A binder at this site on the DUF2173 domain-containing protein from Gammaproteobacteria faces a chemically mixed surface. Nonpolar side chains on strands and helices lie among hydroxyls, charges and backbone groups, and any polar group that binding covers must trade water for a new partner.

Target sequence: MNEHILARVPGALAYFVFSAEGQRLSSVTTDAGRLDESTLDLLGHVCVANKAIANMEMRGWEGVSGIAGFYPVESFVFVGVNLSVVAGSSHAFVLDNEGADYETAQRVLSELEN

Starting nanobody (VHH): QVQLVESGGGLVQAGGSLRLSCAASGSDLTVLKAGWYRQAPGKERELVAAIALSGTTKYADSVKGRFTISRDNAKNTVYLQMNSLKPEDTAVYYCNFRILDLDDESGRPAEYWGKGTPVTVSS

Folding the sequences together gives this model.
Amino acid sequence: MNEHILARVPGALAYFVFSAEGQRLSSVTTDAGRLDESTLDLLGHVCVANKAIANMEMRGWEGVSGIAGFYPVESFVFVGVNLSVVAGSSHAFVLDNEGADYETAQRVLSELEN
Amino acid sequence: QVQLVESGGGLVQAGGSLRLSCAASGSDLTVLKAGWYRQAPGKERELVAAIALSGTTKYADSVKGRFTISRDNAKNTVYLQMNSLKPEDTAVYYCNFRILDLDDESGRPAEYWGKGTPVTVSS
């Protein structure tokens, strides 16, 4: 199995694509013990839910503050104790916090979308 | 190896409808962006419609309101519903996919073109 997409991002353990409903569509992982297909499917649902909440909050912020710029939310990062997720609208990297390069992850996700 | 399988097309009377489809076959791949282009005899190939991974769409002005592009990410398939067809829509229609193959050495997406599907709209 060729895992070259993961090699583009320091710290990357997995890359996966998810549907608008959060279902895993495709993935590659170097850590099948923690980040198998079912775990990535659960994480896809989290990514969709979080983006929906973030968009709702930032639209509300614009309405109250009169300040634009946060909406729509293009991407987000969850930084956990040991693992992180860098997510776009339909795909994400899971990173090991030890050695993670969040900026490169975000840049690669944006590049793939273009 | 990625292969594109096209279907649909043919001859239709003006005012009629056709549905084109294009599916990418292969394991561990993602269609990042897909679209339909068309080329009439003696003209340059032009974009008809495109759809991003997110579902965001773009249409040529000449087809807005008549054509609808959609995708089924689970099947790596893109559809073009063509309604209210006009003789000016007569062309060969080509699907175009930008695909990330997770088995690819480069880790970078590549473009793939269909062989083309003839559509003839008679007046």
């Amino acid at each position: 199995m060729n895992e070259h997409i993961l090699a583009r991002v320091p710290g990357a353990l997995a890359y996966f694509v998810f549907s608008a409903e959060g279902q895993r569509l495709s993935s590659v992982t170097t850590d099948a013990g923690r980040l198998d297909e079912s775990t990535l499917d659960l994480l896809g649902h989290v990514c969709v839910a979080n983006k929906a909440i973030a968009n709702m909050e930032m639209r509300g912020w614009e309405g109250v503050s009169g300040i634009a710029g946060f909406y729509p939310v293009e991407s987000f990062v969850f930084v956990g104790v040991n693992l992180s997720v860098v997510a776009g609208s339909s795909h994400a990297f899971v990173l090991d916090n030890e050695g993670a390069d969040y900026e490169t992850a975000q840049r690669v996700l944006s590049e793939l979308e273009n | 190896q990625v292969q594109l399988v096209e279907s649909g097309g043919g001859l239709v009377q003006a005012g009629g409808s056709l549905r084109l489809s294009c599916a990418a076959s292969g394991s561990d791949l993602t269609v990042l962006k897909a679209g339909w282009y068309r080329q009439a005899p003696g003209k340059e190939r032009e974009l008809v419609a495109a759809i991003a991974l997110s579902g965001t769409t773009k249409y040529a002005d000449s087809v807005k309101g008549r054509f609808t592009i959609s995708r089924d990410n689970a099947k790596n398939t893109v559809y073009l519903q063509m309604n209210s067809l006009k003789p000016e829509d007569t062309a060969v229609y080509y699907c175009n996919f930008r695909i990330l193959d997770l088995d690819d050495e480069s880790g970078r997406p590549a473009e793939y073109w269909g062989k083309g599907t003839p559509v003839t709209v008679s007046s």

All structures and binding effects described here were computed, not measured. Numbering runs sequentially along each chain rather than following an antibody scheme, and residues belong to the nanobody unless marked as the target's. Each trial was made from and compared with the current lead, initially the starting design.

## Trial 1

With Leu53Trp/Pro109Gly, the modelled interface deteriorated sharply. Leu53 in CDR2 had rested against target Val17 and Ser90, and Pro109 in CDR3 against target Leu112. The variant could not be placed reliably, so its contacts were unknown. An oversized indole or a looser CDR3 could have been responsible, and neither change was kept.

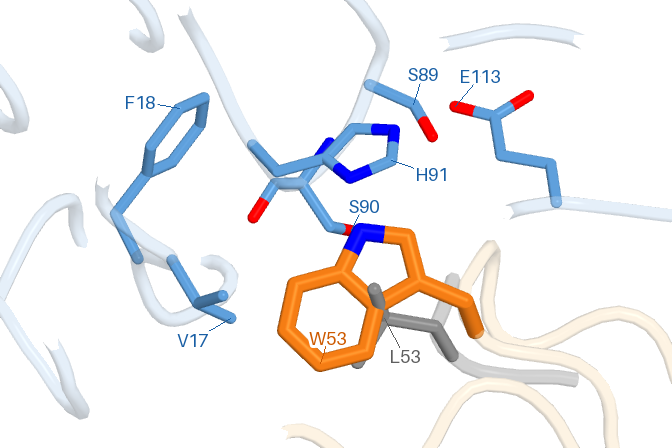
Leu53Trp is overlaid on the lead's pose near target Val17 and Ser90, with the old side chain gray, the new one orange and target residues blue. Each close-up shows one of several predicted models, with close polar atoms joined by dashes; the discussion ignores those that don't recur across predictions.

## Trial 2

Thr30Phe/Ser54Tyr lowered predicted affinity and was dropped. Thr30 in CDR1 had contacted target Val17 and hydrogen-bonded to target Ser26, while Ser54 in CDR2 only grazed target Ser89 and Ser90. Either aromatic ring may have been too large, but no dependable binding geometry emerged to show this.

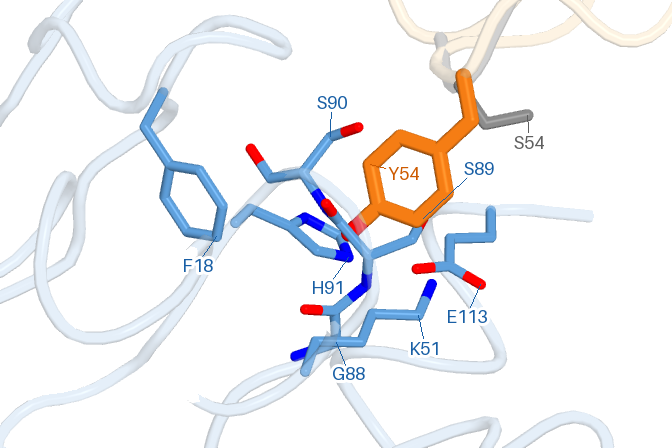
Ser54Tyr is overlaid on the lead's pose near target Lys51, Ser89 and Ser90.

## Trial 3

Leu53Phe/Gly107Tyr gave much lower predicted affinity, leaving the current lead in place. One ring replaced the leucine beside target Val17 and Ser90. The other replaced a CDR3 glycine whose backbone hydrogen-bonded to target Arg8. Crowding was plausible at either position, although the variant's placement was too uncertain to tell.

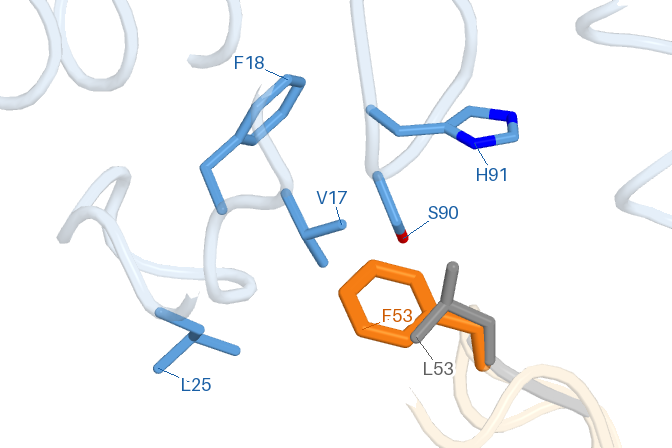
Leu53Phe is overlaid on the lead's pose near target Val17, Leu25 and Ser90.

## Trial 4

After Leu32Val/Leu100Pro, the modelled interface deteriorated severely. Leu32 in CDR1 and Leu100 in CDR3 had both touched target Leu112, and Leu100 also met target Tyr15. Valine has less reach and proline restricts the backbone, so either could have disturbed this nonpolar cluster. The pair yielded no trustworthy complex and was discarded.

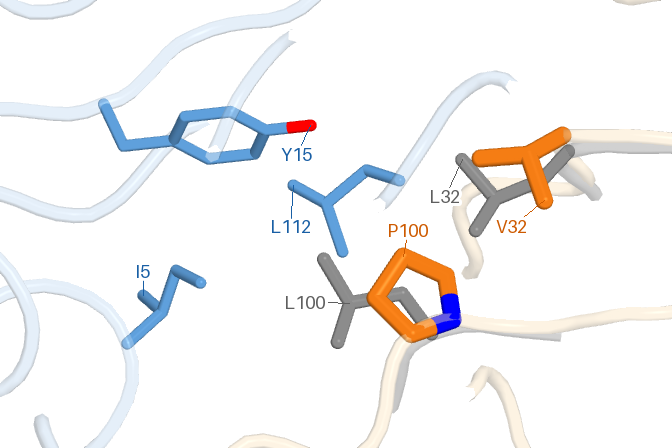
Leu32Val/Leu100Pro is overlaid on the lead's pose near target Ile5, Tyr15 and Leu112.

## Trial 5

Leu100Gln alone lowered predicted affinity and was not retained. It put a polar amide where leucine had lain against target Tyr15 and Leu112. The new contacts were unresolved, but the result suggested that this patch favored a hydrocarbon side chain.

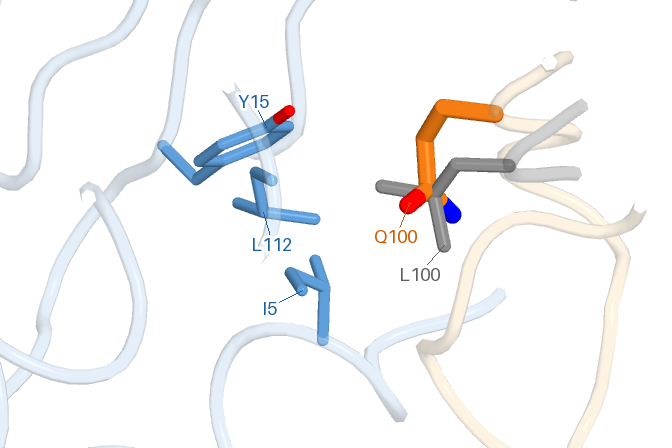
Leu100Gln is shown with target Ile5, Tyr15 and Leu112.

## Trial 6

The modelled interface deteriorated with Arg98Gly/Gly107Pro, so the current lead stood. Arg98 in CDR3 had hydrogen-bonded to the backbone of target Leu112 and contacted target Asn114, and glycine removed that side chain entirely. Proline constrained the backbone that had bonded to target Arg8. With the variant's position in doubt, neither change could be singled out.

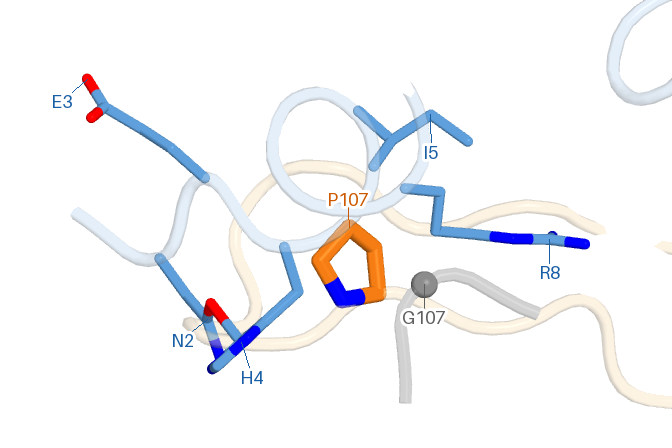
Gly107Pro is overlaid on the lead's pose near target His4 and Arg8.

## Trial 7

Predicted affinity was lower for Leu32Val/Glu105Arg, which was set aside. Valine shortened the side chain facing target Leu112. Glu105 in CDR3 had lain against target His4 and hydrogen-bonded to it through the backbone, and arginine reversed the charge there. No reliable arrangement emerged to distinguish these effects.

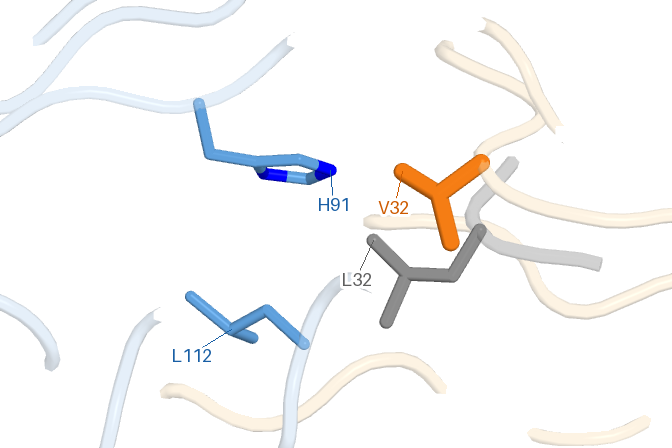
Leu32Val is shown with target His91 and Leu112.

## Trial 8

Thr30Val improved the modelled interface greatly and became the current lead. Valine kept the contact with target Val17 but gave up the hydrogen bond to target Ser26, and the backbone bond from Asp103 to target Asn2 also disappeared. Valine is nearly threonine's shape, with a methyl in place of the hydroxyl. The gain therefore suggested that a nonpolar fit against target Val17 was worth more than the hydrogen bond.

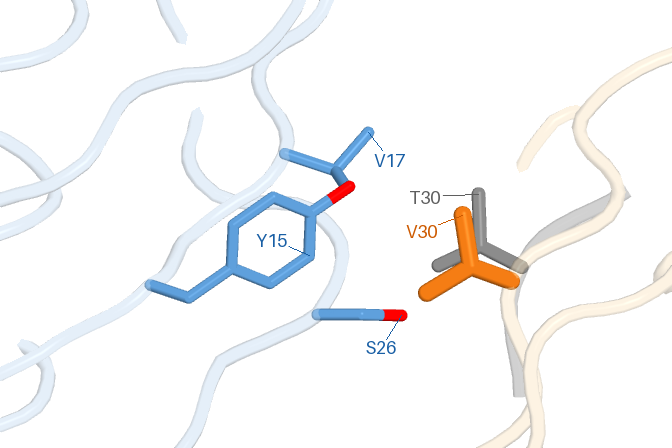
Thr30Val is shown with target Tyr15, Val17 and Ser26.

## Trial 9

Lys58Asn/Arg108Ile left predicted affinity essentially unchanged and was not adopted. Position 58 in CDR2 had no persistent target contact before or after. Arg108 in CDR3 had formed a salt bridge with target Glu111 while lying against the like-charged target Arg8. Isoleucine engaged neither, so the lost attraction and relieved repulsion may have cancelled.

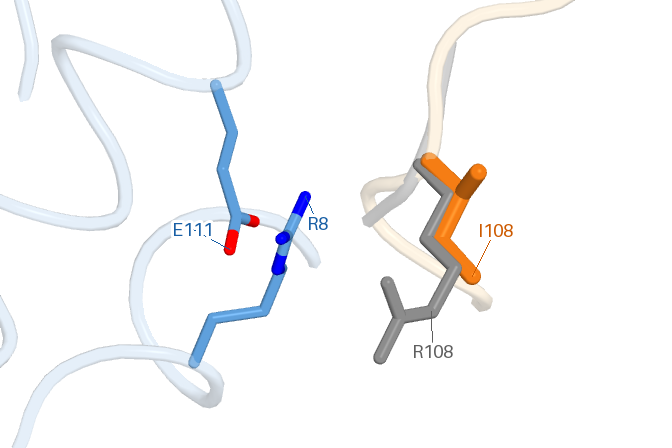
Arg108Ile is shown with target Arg8 and Glu111.

## Trial 10

Leu32Asn lowered predicted affinity, and the current lead was retained. In place of leucine's nonpolar contact with target Leu112, asparagine hydrogen-bonded to target His91 and the backbones of target Leu112 and Glu113. The nanobody shifted, bringing Leu53 to target Leu25 and Ser54 to target Ser89. However, Val30 and Leu53 left target Val17, and framework Asn73 left target Leu25. These losses apparently outweighed the new bonds.

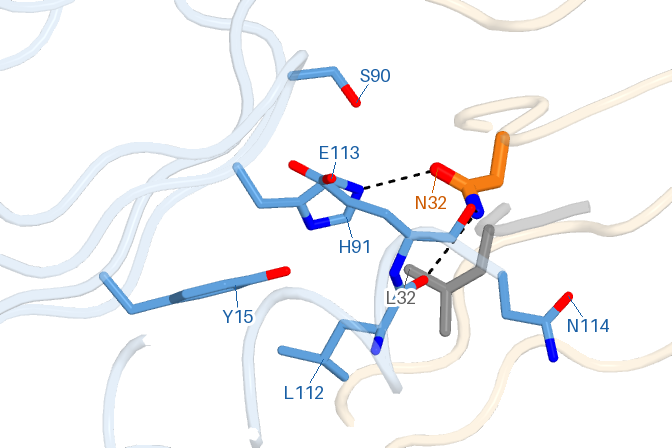
Leu32Asn is shown with target His91, Leu112 and Glu113.

## Trial 11

With Gly107Arg alone, the modelled interface deteriorated markedly, and the change was rejected. It introduced a long, positive side chain where the glycine backbone had bonded to target Arg8. Charge repulsion, crowding or lost backbone freedom could each explain this, but the complex was too poorly defined to decide.

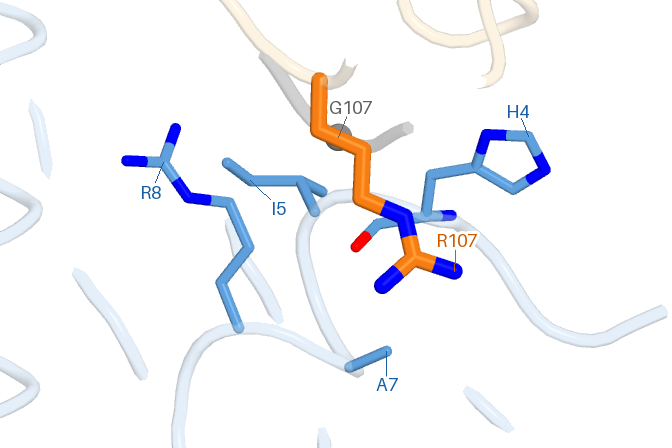
Gly107Arg is shown with target His4, Ile5 and Arg8.

## Trial 12

Lys33Phe/Ser106Pro gave lower predicted affinity and was not carried forward. Lys33 in CDR1 had brushed target Asn114, whereas phenylalanine found no lasting partner. At position 106 in CDR3, a faint contact with target Arg8 gave way to one with target Glu3. Arg98 also lost a hydrogen bond to the backbone of target Glu111, possibly reflecting an altered loop shape.

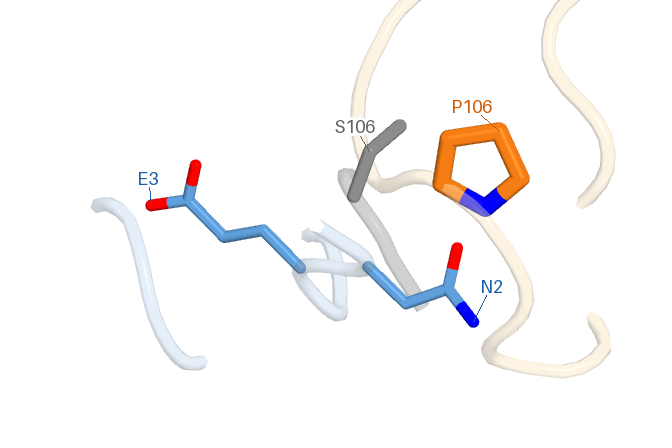
Ser106Pro is shown with target Asn2 and Glu3.

## Trial 13

Leu32Asn/Ser54Asp gave much higher predicted affinity and became the current lead. Asn32 again replaced leucine's nonpolar contact with hydrogen bonds to target His91 and the backbone of target Leu112, and it lay against target Glu113. Position 54 exchanged a backbone hydrogen bond to target Ser90 for a salt bridge with target Lys51 and contact with target Ser89.

As the nanobody shifted, Leu53 moved from target Val17 to target Leu25 and gained a backbone-to-backbone hydrogen bond with target Ala20. Arg98 traded its bonds to the backbones of target Glu111 and Leu112 for one to that of target Asn114, while Val30 stayed against target Val17.

Since Leu32Asn alone had been unfavorable in the same lead, Asp54 made the difference, probably by anchoring the shifted arrangement through its salt bridge. Whether Asp54 would have helped without Asn32 was not tested.

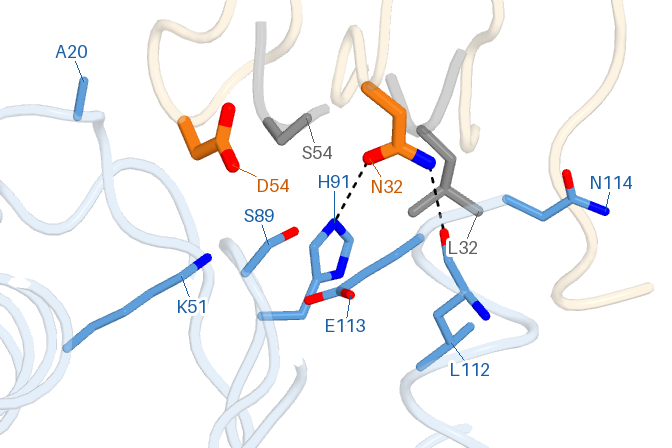
Leu32Asn/Ser54Asp is shown with target Lys51, Ser89, His91, Leu112 and Glu113.

## Trial 14

The modelled interface was about as good with Leu102Thr/Asp103Asn, and the current lead stayed. Leu102 in CDR3 had hydrogen-bonded through its backbone to target Asn2, whereas threonine only skimmed target Asn2 and Ser26. Position 103 remained marginal, near the target's N terminus. These side chains appeared to contribute little.

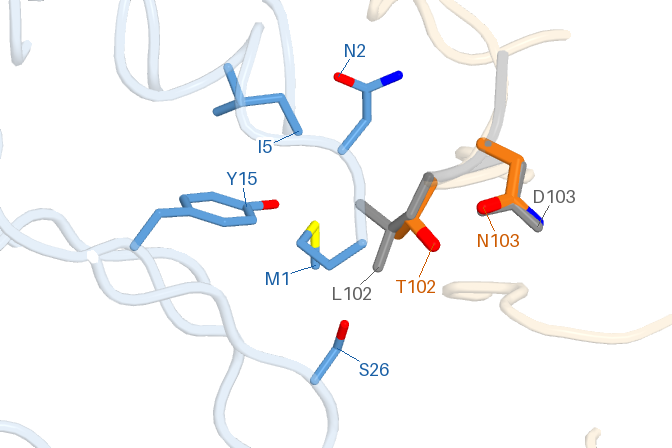
Leu102Thr/Asp103Asn is shown with target Met1, Asn2 and Ser26.

## Trial 15

Predicted affinity was lower with Leu53Met, which was dropped. Methionine kept the contact with target Ser90 and reached target Val17, but lost target Leu25 and the backbone bond to target Ala20. Neighboring Asp54 also parted from target Ser89. Leucine's compact, branched shape may have seated CDR2 better than a longer, flexible chain.

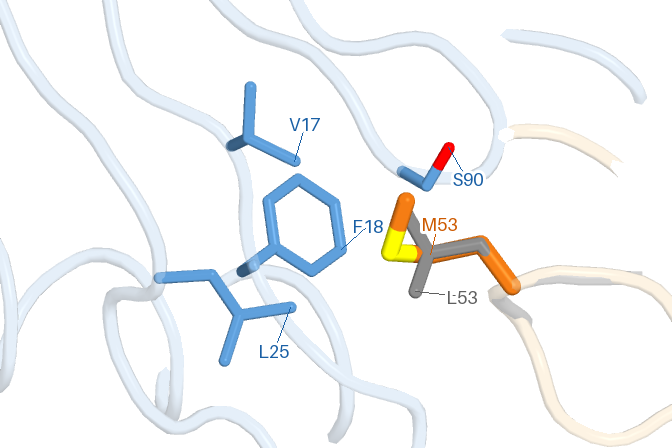
Leu53Met is shown with target Val17, Leu25 and Ser90.

## Trial 16

Arg98Tyr/Asp103Ser made no appreciable difference to predicted affinity and was not kept. Tyrosine only brushed target Asn114, losing arginine's hydrogen bond to that residue's backbone. Serine gave up aspartate's faint contact with target Asn2. Neither interaction appeared essential in this lead.

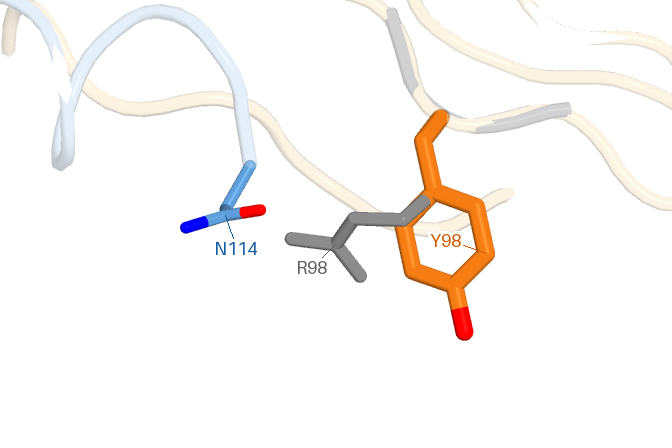
Arg98Tyr is shown with target Asn114.

## Trial 17

Val30Asp caused the modelled interface to deteriorate steeply and was rejected. Aspartate still touched target Val17 and added hydrogen bonds to target Tyr15 and Ser26. Leu100 gained contacts with target Ile5 and Tyr15, and Arg98 bonded to the backbone of target Glu111. However, Asn32 lost its bond to target His91, Leu53 its bond to target Ala20, and Pro109 its contact with target Asn114. Stripping water from a carboxylate beside a nonpolar residue probably cost more than the new bonds returned.

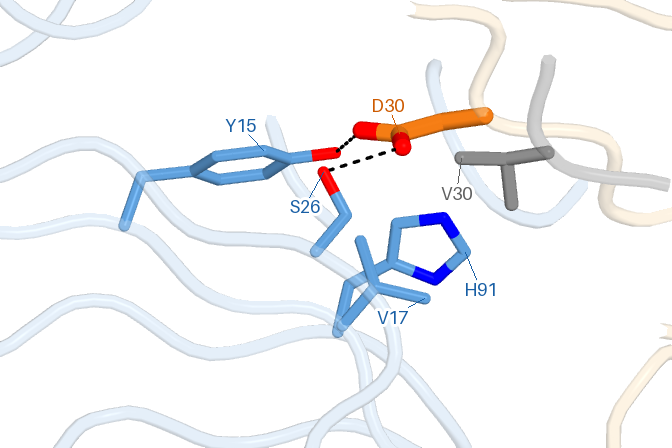
Val30Asp is shown with target Tyr15, Val17, Ser26 and His91.

## Trial 18

With Val30Ile, predicted affinity held roughly level, and valine was retained. Isoleucine made the same contact with target Val17. The site seemed to accept either branched hydrocarbon, with no evident benefit from the extra carbon.

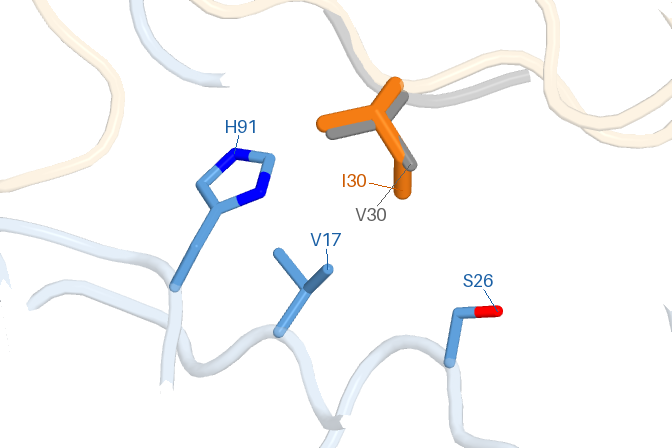
Val30Ile is shown with target Val17, Ser26 and His91.

## The resulting design

The best design was that of trial 13, carrying Thr30Val/Leu32Asn/Ser54Asp. Its interface was modelled with confidence, and its predicted affinity was much higher than at the start.

Final sequence: QVQLVESGGGLVQAGGSLRLSCAASGSDLVVNKAGWYRQAPGKERELVAAIALDGTTKYADSVKGRFTISRDNAKNTVYLQMNSLKPEDTAVYYCNFRILDLDDESGRPAEYWGKGTPVTVSS

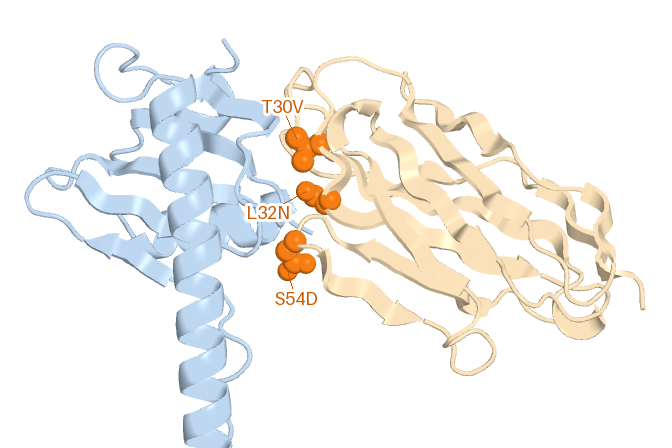
The final complex is shown with the target pale blue, the nanobody pale orange and the side chains that differ from the start as orange spheres.

## What the predictions favored

The predictions favored valine or isoleucine at position 30 against target Val17, and leucine at 53 against target Leu25 and Ser90. They favored aspartate at 54, paired with target Lys51, together with asparagine at 32, bonded to target His91 and the backbone of target Leu112. In CDR3, they supported a nonpolar Leu100 against target Leu112 and keeping Gly107 beside target Arg8. Positions 58, 98, 102, 103 and 108 tolerated the particular paired changes in trials 9, 14 and 16.

The choices to avoid on predicted affinity were a polar or negative side chain at 30, methionine at 53, glutamine at 100, arginine at 107, and Asn32 without Asp54. Aromatic rings at 30, 53, 54 and 107 also fared poorly, though only in pairs that left their individual effects uncertain. Additional hydrogen bonds did not compensate when they displaced nonpolar contacts or put a charge against a nonpolar surface.